Nanobody substitutions against an Acinetobacter AlpA family regulator

The surface that the nanobody covered on its target, an AlpA family transcriptional regulator from Acinetobacter, was mostly helical. It ran along the C-terminal helix and onto a helix and loop nearer the N-terminus, with aromatic and aliphatic side chains lying among polar and charged ones.

Target sequence: MRKLRLTKKEVCYMLSIKADKLRKLIIEDETFPRPIKDGQNRQSPVYFDLNAIEAWWQSRLENSLNNYV

Starting nanobody: QVQLVESGGGLVQPGGSLRLSCAASGFTLSEHAIIWVRQAPGKGPEWIAYILELISYTRDDSTKGRFTISRDNAKNTLYLQMTSLKPEDTALYYCARVDVPTGELEYRGPGTQVTVSS

All structures and binding outcomes here came from computation rather than experiment. Residues are numbered sequentially along each chain, not by an antibody scheme.

In the starting model, the binder's framework residues V37, P45 and W47 gathered around target L65. CDR2 stretched from target Y13 and M14 to Q58 and E62, while CDR3 lay across target L15, W57 and L61 and reached Y68. Each step was compared with the baseline, the best design up to that point, and only favored substitutions were carried forward.

Step 1 was T102S+E104K, at CDR3 positions that only grazed target R60 and S64, respectively. The calculation was indifferent to the pair. Both new residues stayed peripheral, which probably explains why a charge reversal was tolerated, although binder P101 picked up contact with target L25 and W56.

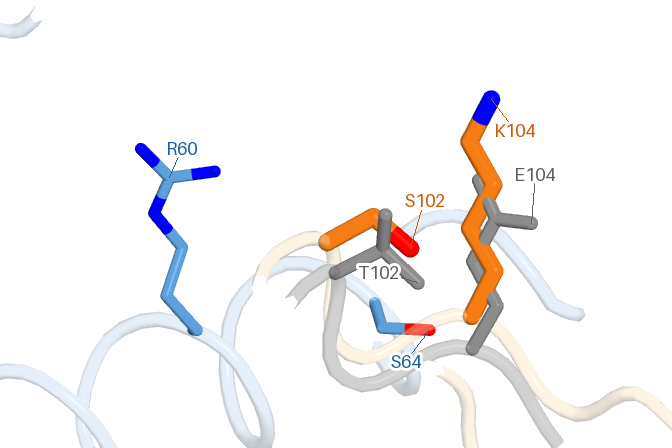
T102S+E104K beside target R60 and S64, with old side chains in gray, new ones in orange and target residues in blue. Here and below, any dashes link polar atoms that lie close in one sampled model; some don't hold up in repeat predictions, and the text doesn't count them.

Step 2, V100I, enlarged a CDR3 valine that rested against target L15 and W57. It was neither favored nor disfavored. Isoleucine kept the same partners, so its extra carbon apparently added little useful packing.

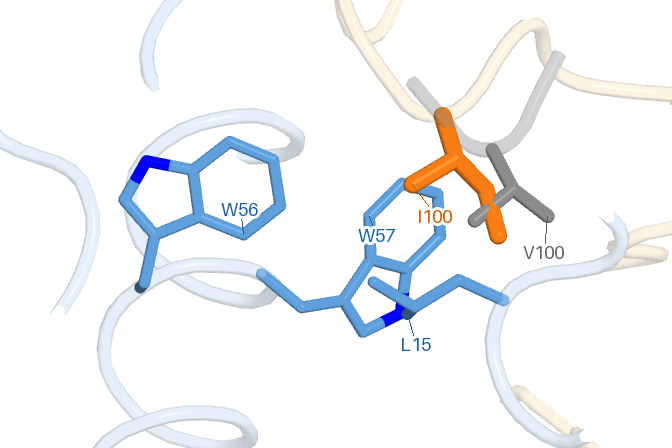
V100I with target L15, W56 and W57.

In step 3, Y50F+L52W altered CDR2, where Y50 lay against target W57, Q58 and L61 and hydrogen-bonded to Q58, and L52 touched target M14. The calculation disfavored this variant. It produced no reliable pose, so contacts could not explain the result. The missing hydroxyl, the bulky indole or both may have been responsible.

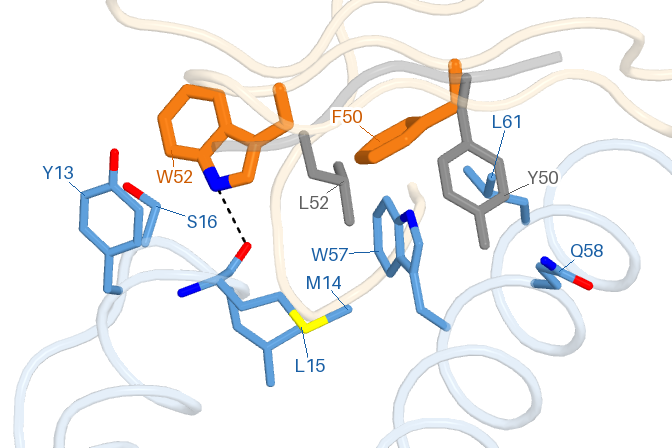
Y50F+L52W with target Y13, M14, L15, S16, W57, Q58 and L61.

Step 4 made Y57I at a CDR2 tyrosine that leaned on target Q58. The result was level with the baseline. Isoleucine packed against target E54 instead, and small gains and a loss appeared elsewhere, suggesting an exchange of contacts of similar worth.

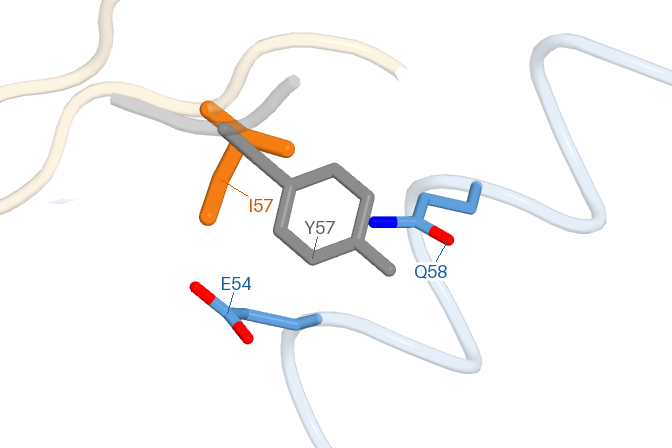
Y57I near target E54 and Q58.

Step 5 combined L54I+V100I. Binder L54 had covered target Y13 and M14, and V100 had met target L15 and W57. The calculation showed no preference. I54 let go of M14, while I100 also reached target I17; neither shift in hydrophobic packing seemed decisive.

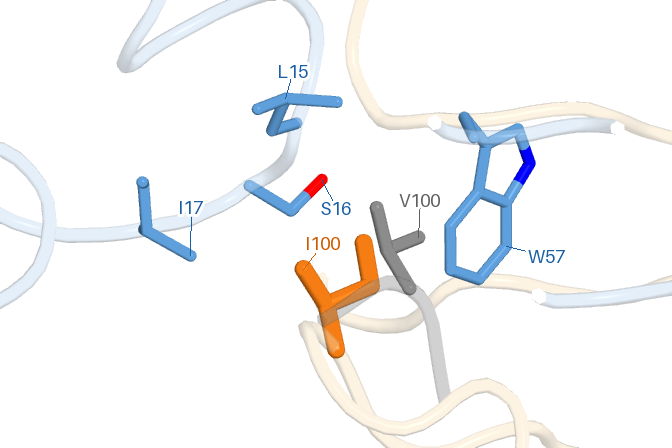
V100I among target L15, S16, I17 and W57.

L54M, in step 6, replaced the same leucine over target Y13 and M14. This left the design's standing unchanged. Methionine kept both contacts, as might be expected of a flexible nonpolar side chain of similar size.

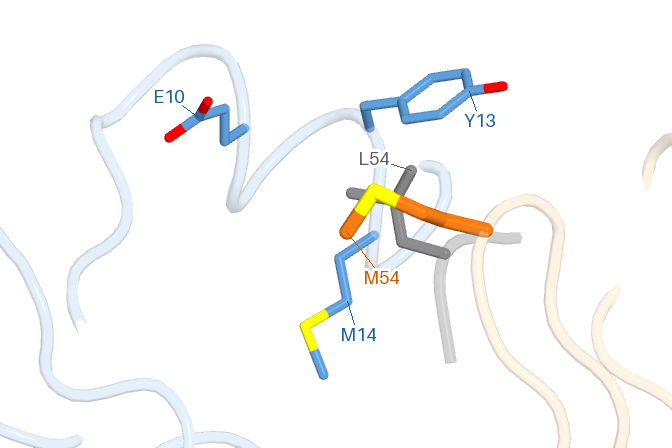
L54M with target E10, Y13 and M14.

Step 7 introduced I34M at a CDR1 position with no persistent target contact. The calculation rated it much like the baseline. Methionine made no steady contact either, and the loss of packing between binder V98 and target L61 carried no evident cost.

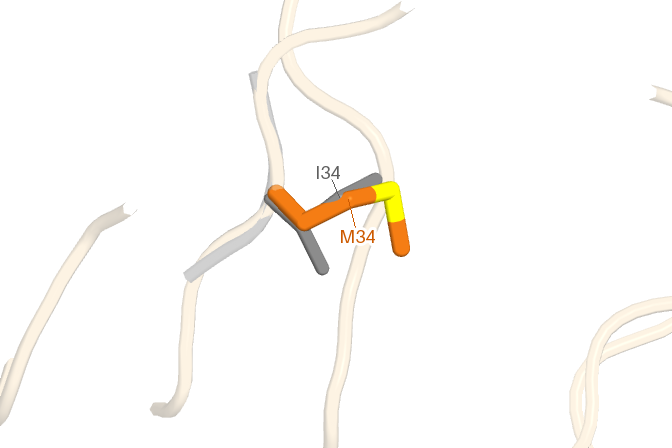
I34M, with no target residue close enough to be drawn.

Step 8 was L52I+E53G, where L52 touched target M14 and E53 both packed and hydrogen-bonded with target Y13. Neither variant nor baseline was favored over the other. I52 extended its reach to target L15 and W57, whereas glycine only skimmed the surface and some neighboring packing fell away. The gains and losses may have canceled.

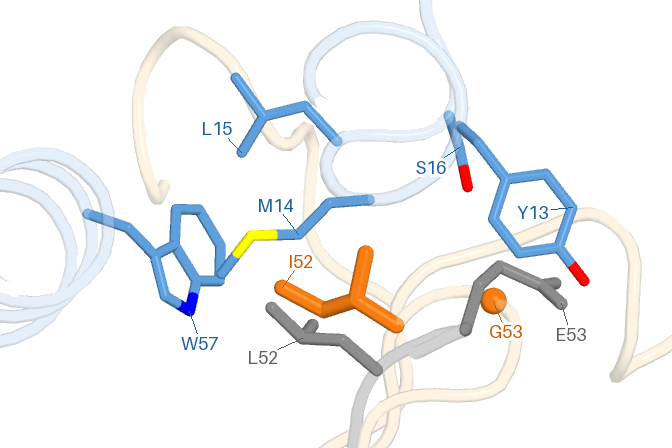
L52I+E53G beside target Y13, M14, L15, S16 and W57.

In step 9, R59N+E104A replaced a CDR2 arginine salt-bridged to target E62 and the glutamate that brushed target S64. The calculation registered no real change. N59 lost steady contact, A104 stayed marginal, and binder Y50 released target Q58, while binder Y57 gained a hydrogen bond to target E54. The salt bridge was perhaps worth little, or the new bond compensated for it.

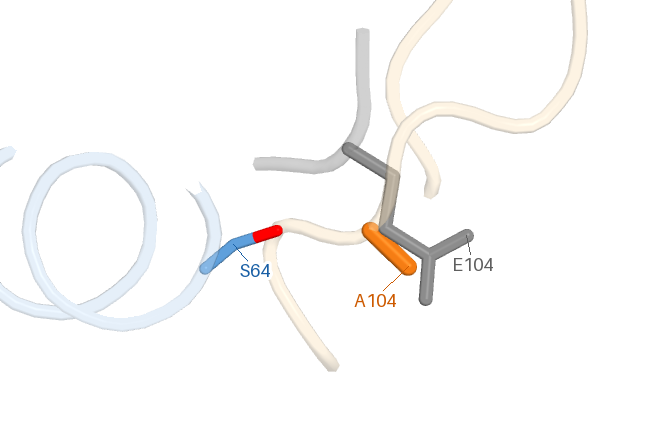
E104A next to target S64.

Step 10 took T102S alone, at the threonine that skirted target R60. It came out even with the baseline. Serine was just as loosely engaged, suggesting that the threonine methyl contributed little.

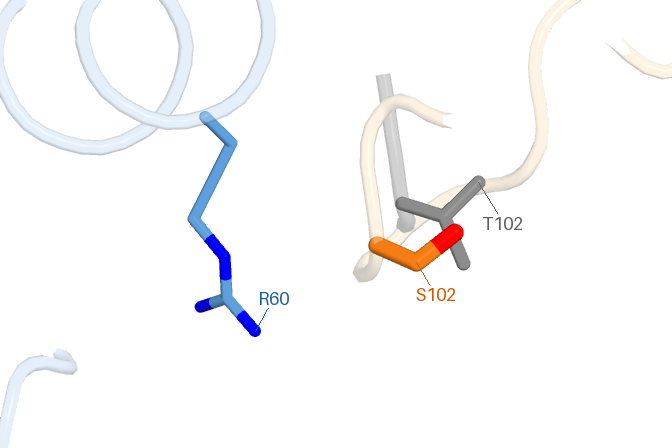
T102S next to target R60.

Step 11 paired A33V+P101S. In CDR1, A33 had no lasting contact, while P101 in CDR3 packed against target K21 and made a backbone hydrogen bond with target R60. The pair was favored by the calculation and became the baseline. V33 now reached target W57, S101 kept the backbone bond, and binder Y57 hydrogen-bonded to target E54, though CDR2 lost some packing on target M14 and Q58. Valine plausibly filled space beside the indole, and serine may have relaxed the loop, but their effects were not separated.

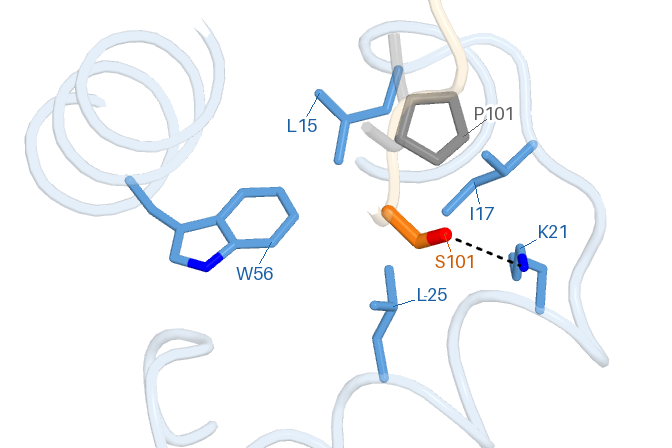
P101S with target L15, I17, K21, L25 and W56.

Step 12 made L105I in CDR3. In the new baseline, this leucine touched target L65 and Y68 and had a backbone hydrogen bond with Y68. The calculation favored the substitution, and it was kept. Isoleucine retained only the Y68 packing, so local contacts did not explain the gain. Binder L52, L54 and I55 gained contact with target L15, Y13 and L50, respectively, hinting that the whole nanobody had settled differently.

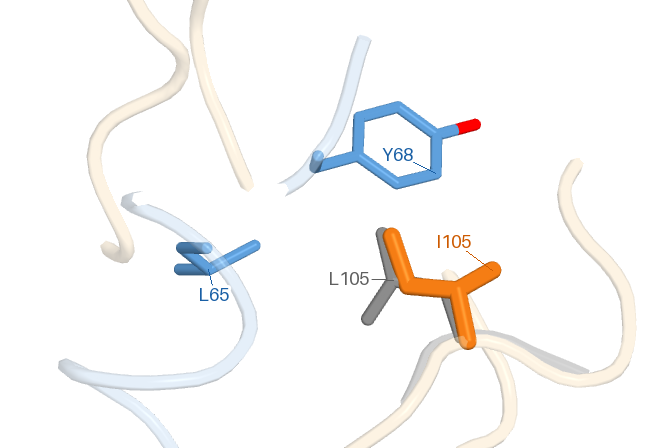
L105I beside target L65 and Y68.

S30T+Y50F followed in step 13. Binder S30 had only fleeting contact with target S16, and Y50 by now packed against target W57 and L61 without its hydrogen bond. The calculation leaned neither way. T30 formed a backbone hydrogen bond with S16, and F50 kept the ring's contacts and added target Q58. Tolerance of phenylalanine here made L52W the likelier problem in step 3, although the backgrounds differed.

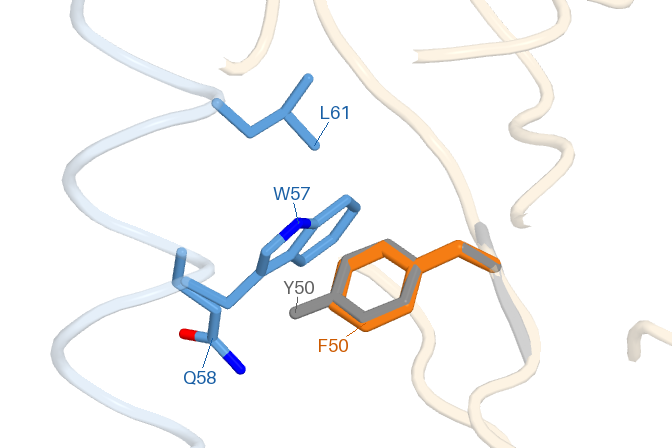
Y50F with target W57, Q58 and L61.

Step 14, R59Y+V100G, replaced the arginine paired with target E62 and a valine then lying against target L15, I17 and W56. This combination was favored and carried forward. Y59 made no steady contact, but G100 formed a backbone hydrogen bond with target W57. Binder Y50 gained hydrogen bonds to target E54 and Q58, as binder Y57 and S101 lost theirs. Glycine may have let the CDR3 main chain approach more closely, though the gain belonged to the pair.

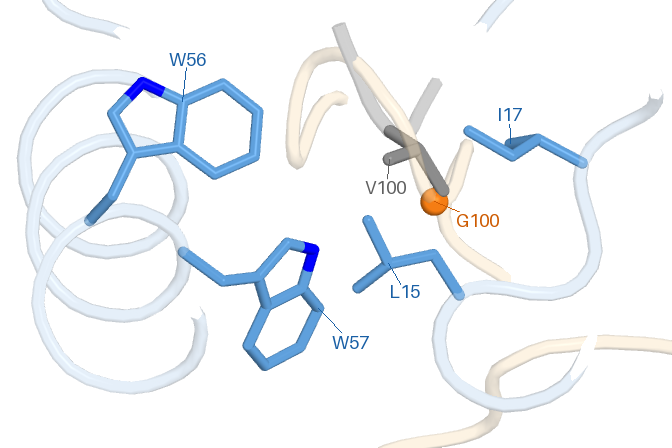
V100G with target L15, I17, W56 and W57.

In step 15, H32T+T58L changed a CDR1 histidine at the fringe of target S16 and a CDR2 threonine hydrogen-bonded to target E54. The variant was disfavored by the calculation. T32 remained marginal, and L58 hardly reached E54. Binder Y50 also lost its bond to E54, and binder E53 lost its packing and main-chain bond with target M14. Depriving a carboxylate of its polar partners was a likely cost, although H32T could have contributed.

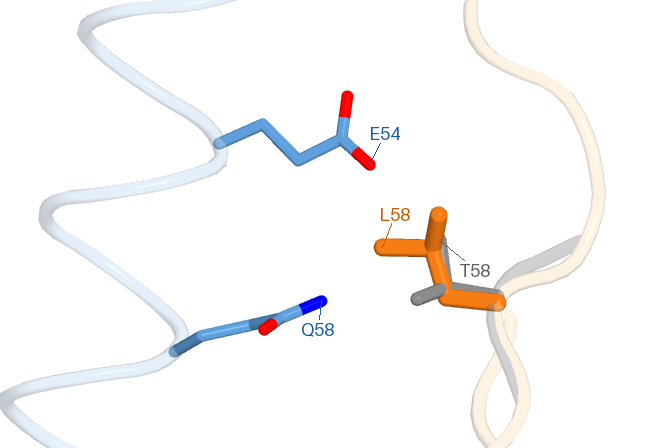
T58L near target E54 and Q58.

Step 16 was S101Y+G103Q in CDR3, where S101 lay against target K21 and L25 and G103 made a backbone hydrogen bond with target S64. The calculation placed it alongside the baseline. Both positions kept their contacts, Y101 added target K24, and Q103 packed against target W56, W57 and R60 and hydrogen-bonded to R60. The cost of ordering larger side chains or partly burying polar groups may have offset these additions.

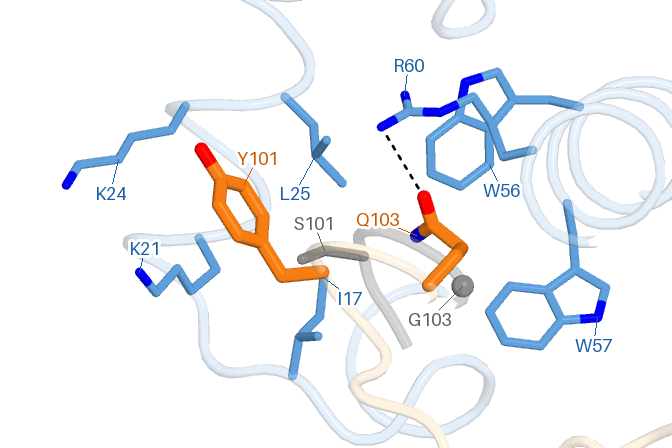
S101Y+G103Q among target I17, K21, K24, L25, W56, W57 and R60.

Step 17 brought in E31Y+E53F. Binder E31 scarcely met target S16, whereas E53 packed against target Y13 and M14, hydrogen-bonded to Y13 and shared a main-chain bond with M14. The calculation disfavored the pair. Y31 gained a backbone bond with S16, but F53 lay on target E10, Y13 and M14 without the glutamate's hydrogen bonds, and binder L54 and I55 lost packing. Since glycine had been tolerated here in step 8, disruption of CDR2 by the ring seemed likelier than a strict need for glutamate, with an effect of E31Y not excluded.

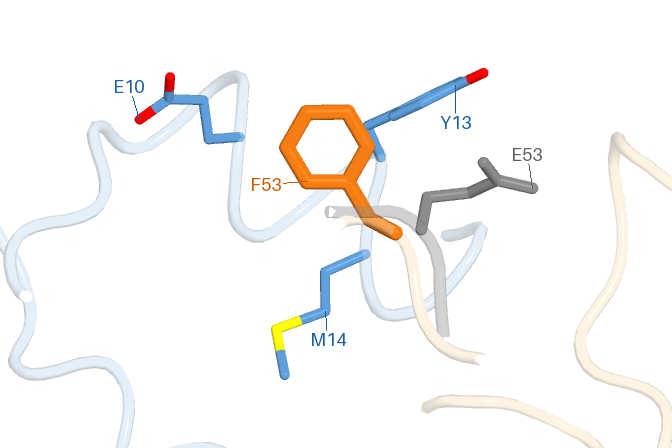
E53F beside target E10, Y13 and M14.

Step 18, Y59R+G103A, changed a tyrosine without a steady partner and the glycine whose backbone bonded to target S64. Favored by the calculation, this variant became the baseline. R59 restored the salt bridge to target E62, and A103 kept the S64 bond while packing against target W57, R60 and L61. Binder Y57 regained its bond to target E54 as binder Y50 lost its polar contacts. A methyl group probably suited this patch of helix by adding packing with little ordering cost. Arginine had been dispensable in steps 9 and 14, but neither substitution was tested alone.

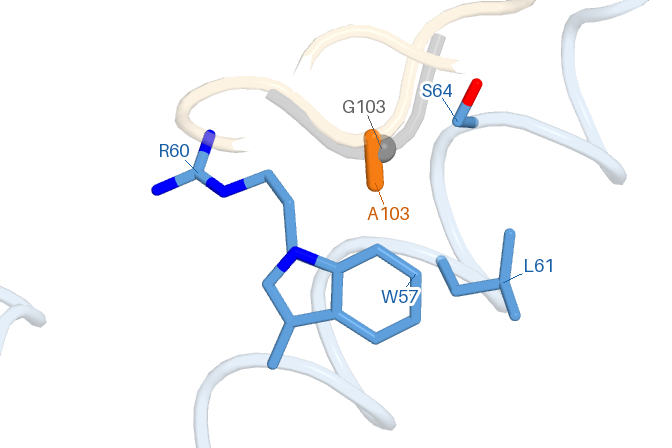
G103A with target W57, R60, L61 and S64.

That variant was the best of the series, and the calculation favored it over the start by a wide margin. It carried A33V+V100G+S101 in place of proline, together with G103A+L105I, and position 59 had returned to its original arginine.

Final nanobody: QVQLVESGGGLVQPGGSLRLSCAASGFTLSEHVIIWVRQAPGKGPEWIAYILELISYTRDDSTKGRFTISRDNAKNTLYLQMTSLKPEDTALYYCARVDGSTAEIEYRGPGTQVTVSS

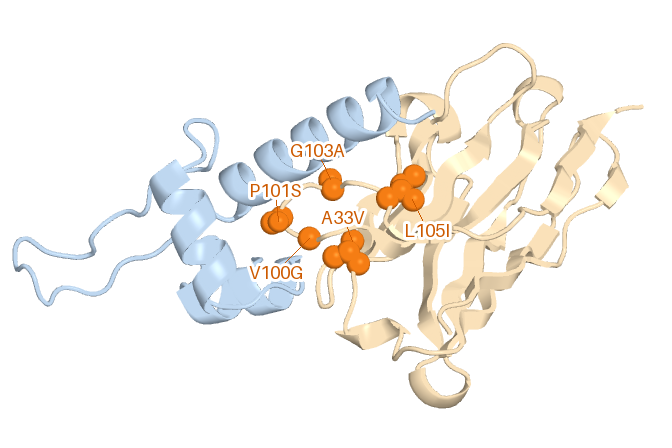
The whole final complex, with the target in pale blue, the binder in pale orange and side chains that differ from the start as orange spheres.

The predictions favored a binder that covered the target's C-terminal helix with nonpolar side chains. Binder V33, Y50, L52, V98 and A103 surrounded target W57, and binder W47, Y50 and A103 covered target L61. Framework P45 and W47 met target L65, while binder I105 and R108 lay against target Y68. On the other helix, binder L52 and E53 covered the patch formed by target Y13 and M14. Polar partners completed the site, with binder Y57 bonded to target E54 and binder W47 and R59 to target E62, although that salt bridge appeared optional.

In CDR3, the favored combinations had small residues at positions 100, 101 and 103, with backbone hydrogen bonds to target W57 and S64, and isoleucine was preferred to leucine at 105. Larger side chains at 100, 101 and 103 could add contacts without improving predicted binding, and the substitutions tried at 34, 54, 102 and 104 made little difference. What the predictions argued against was added hydrophobic bulk in CDR2, since tryptophan at 52, phenylalanine at 53 and leucine in place of the hydrogen-bonding threonine at 58 each belonged to a disfavored pair.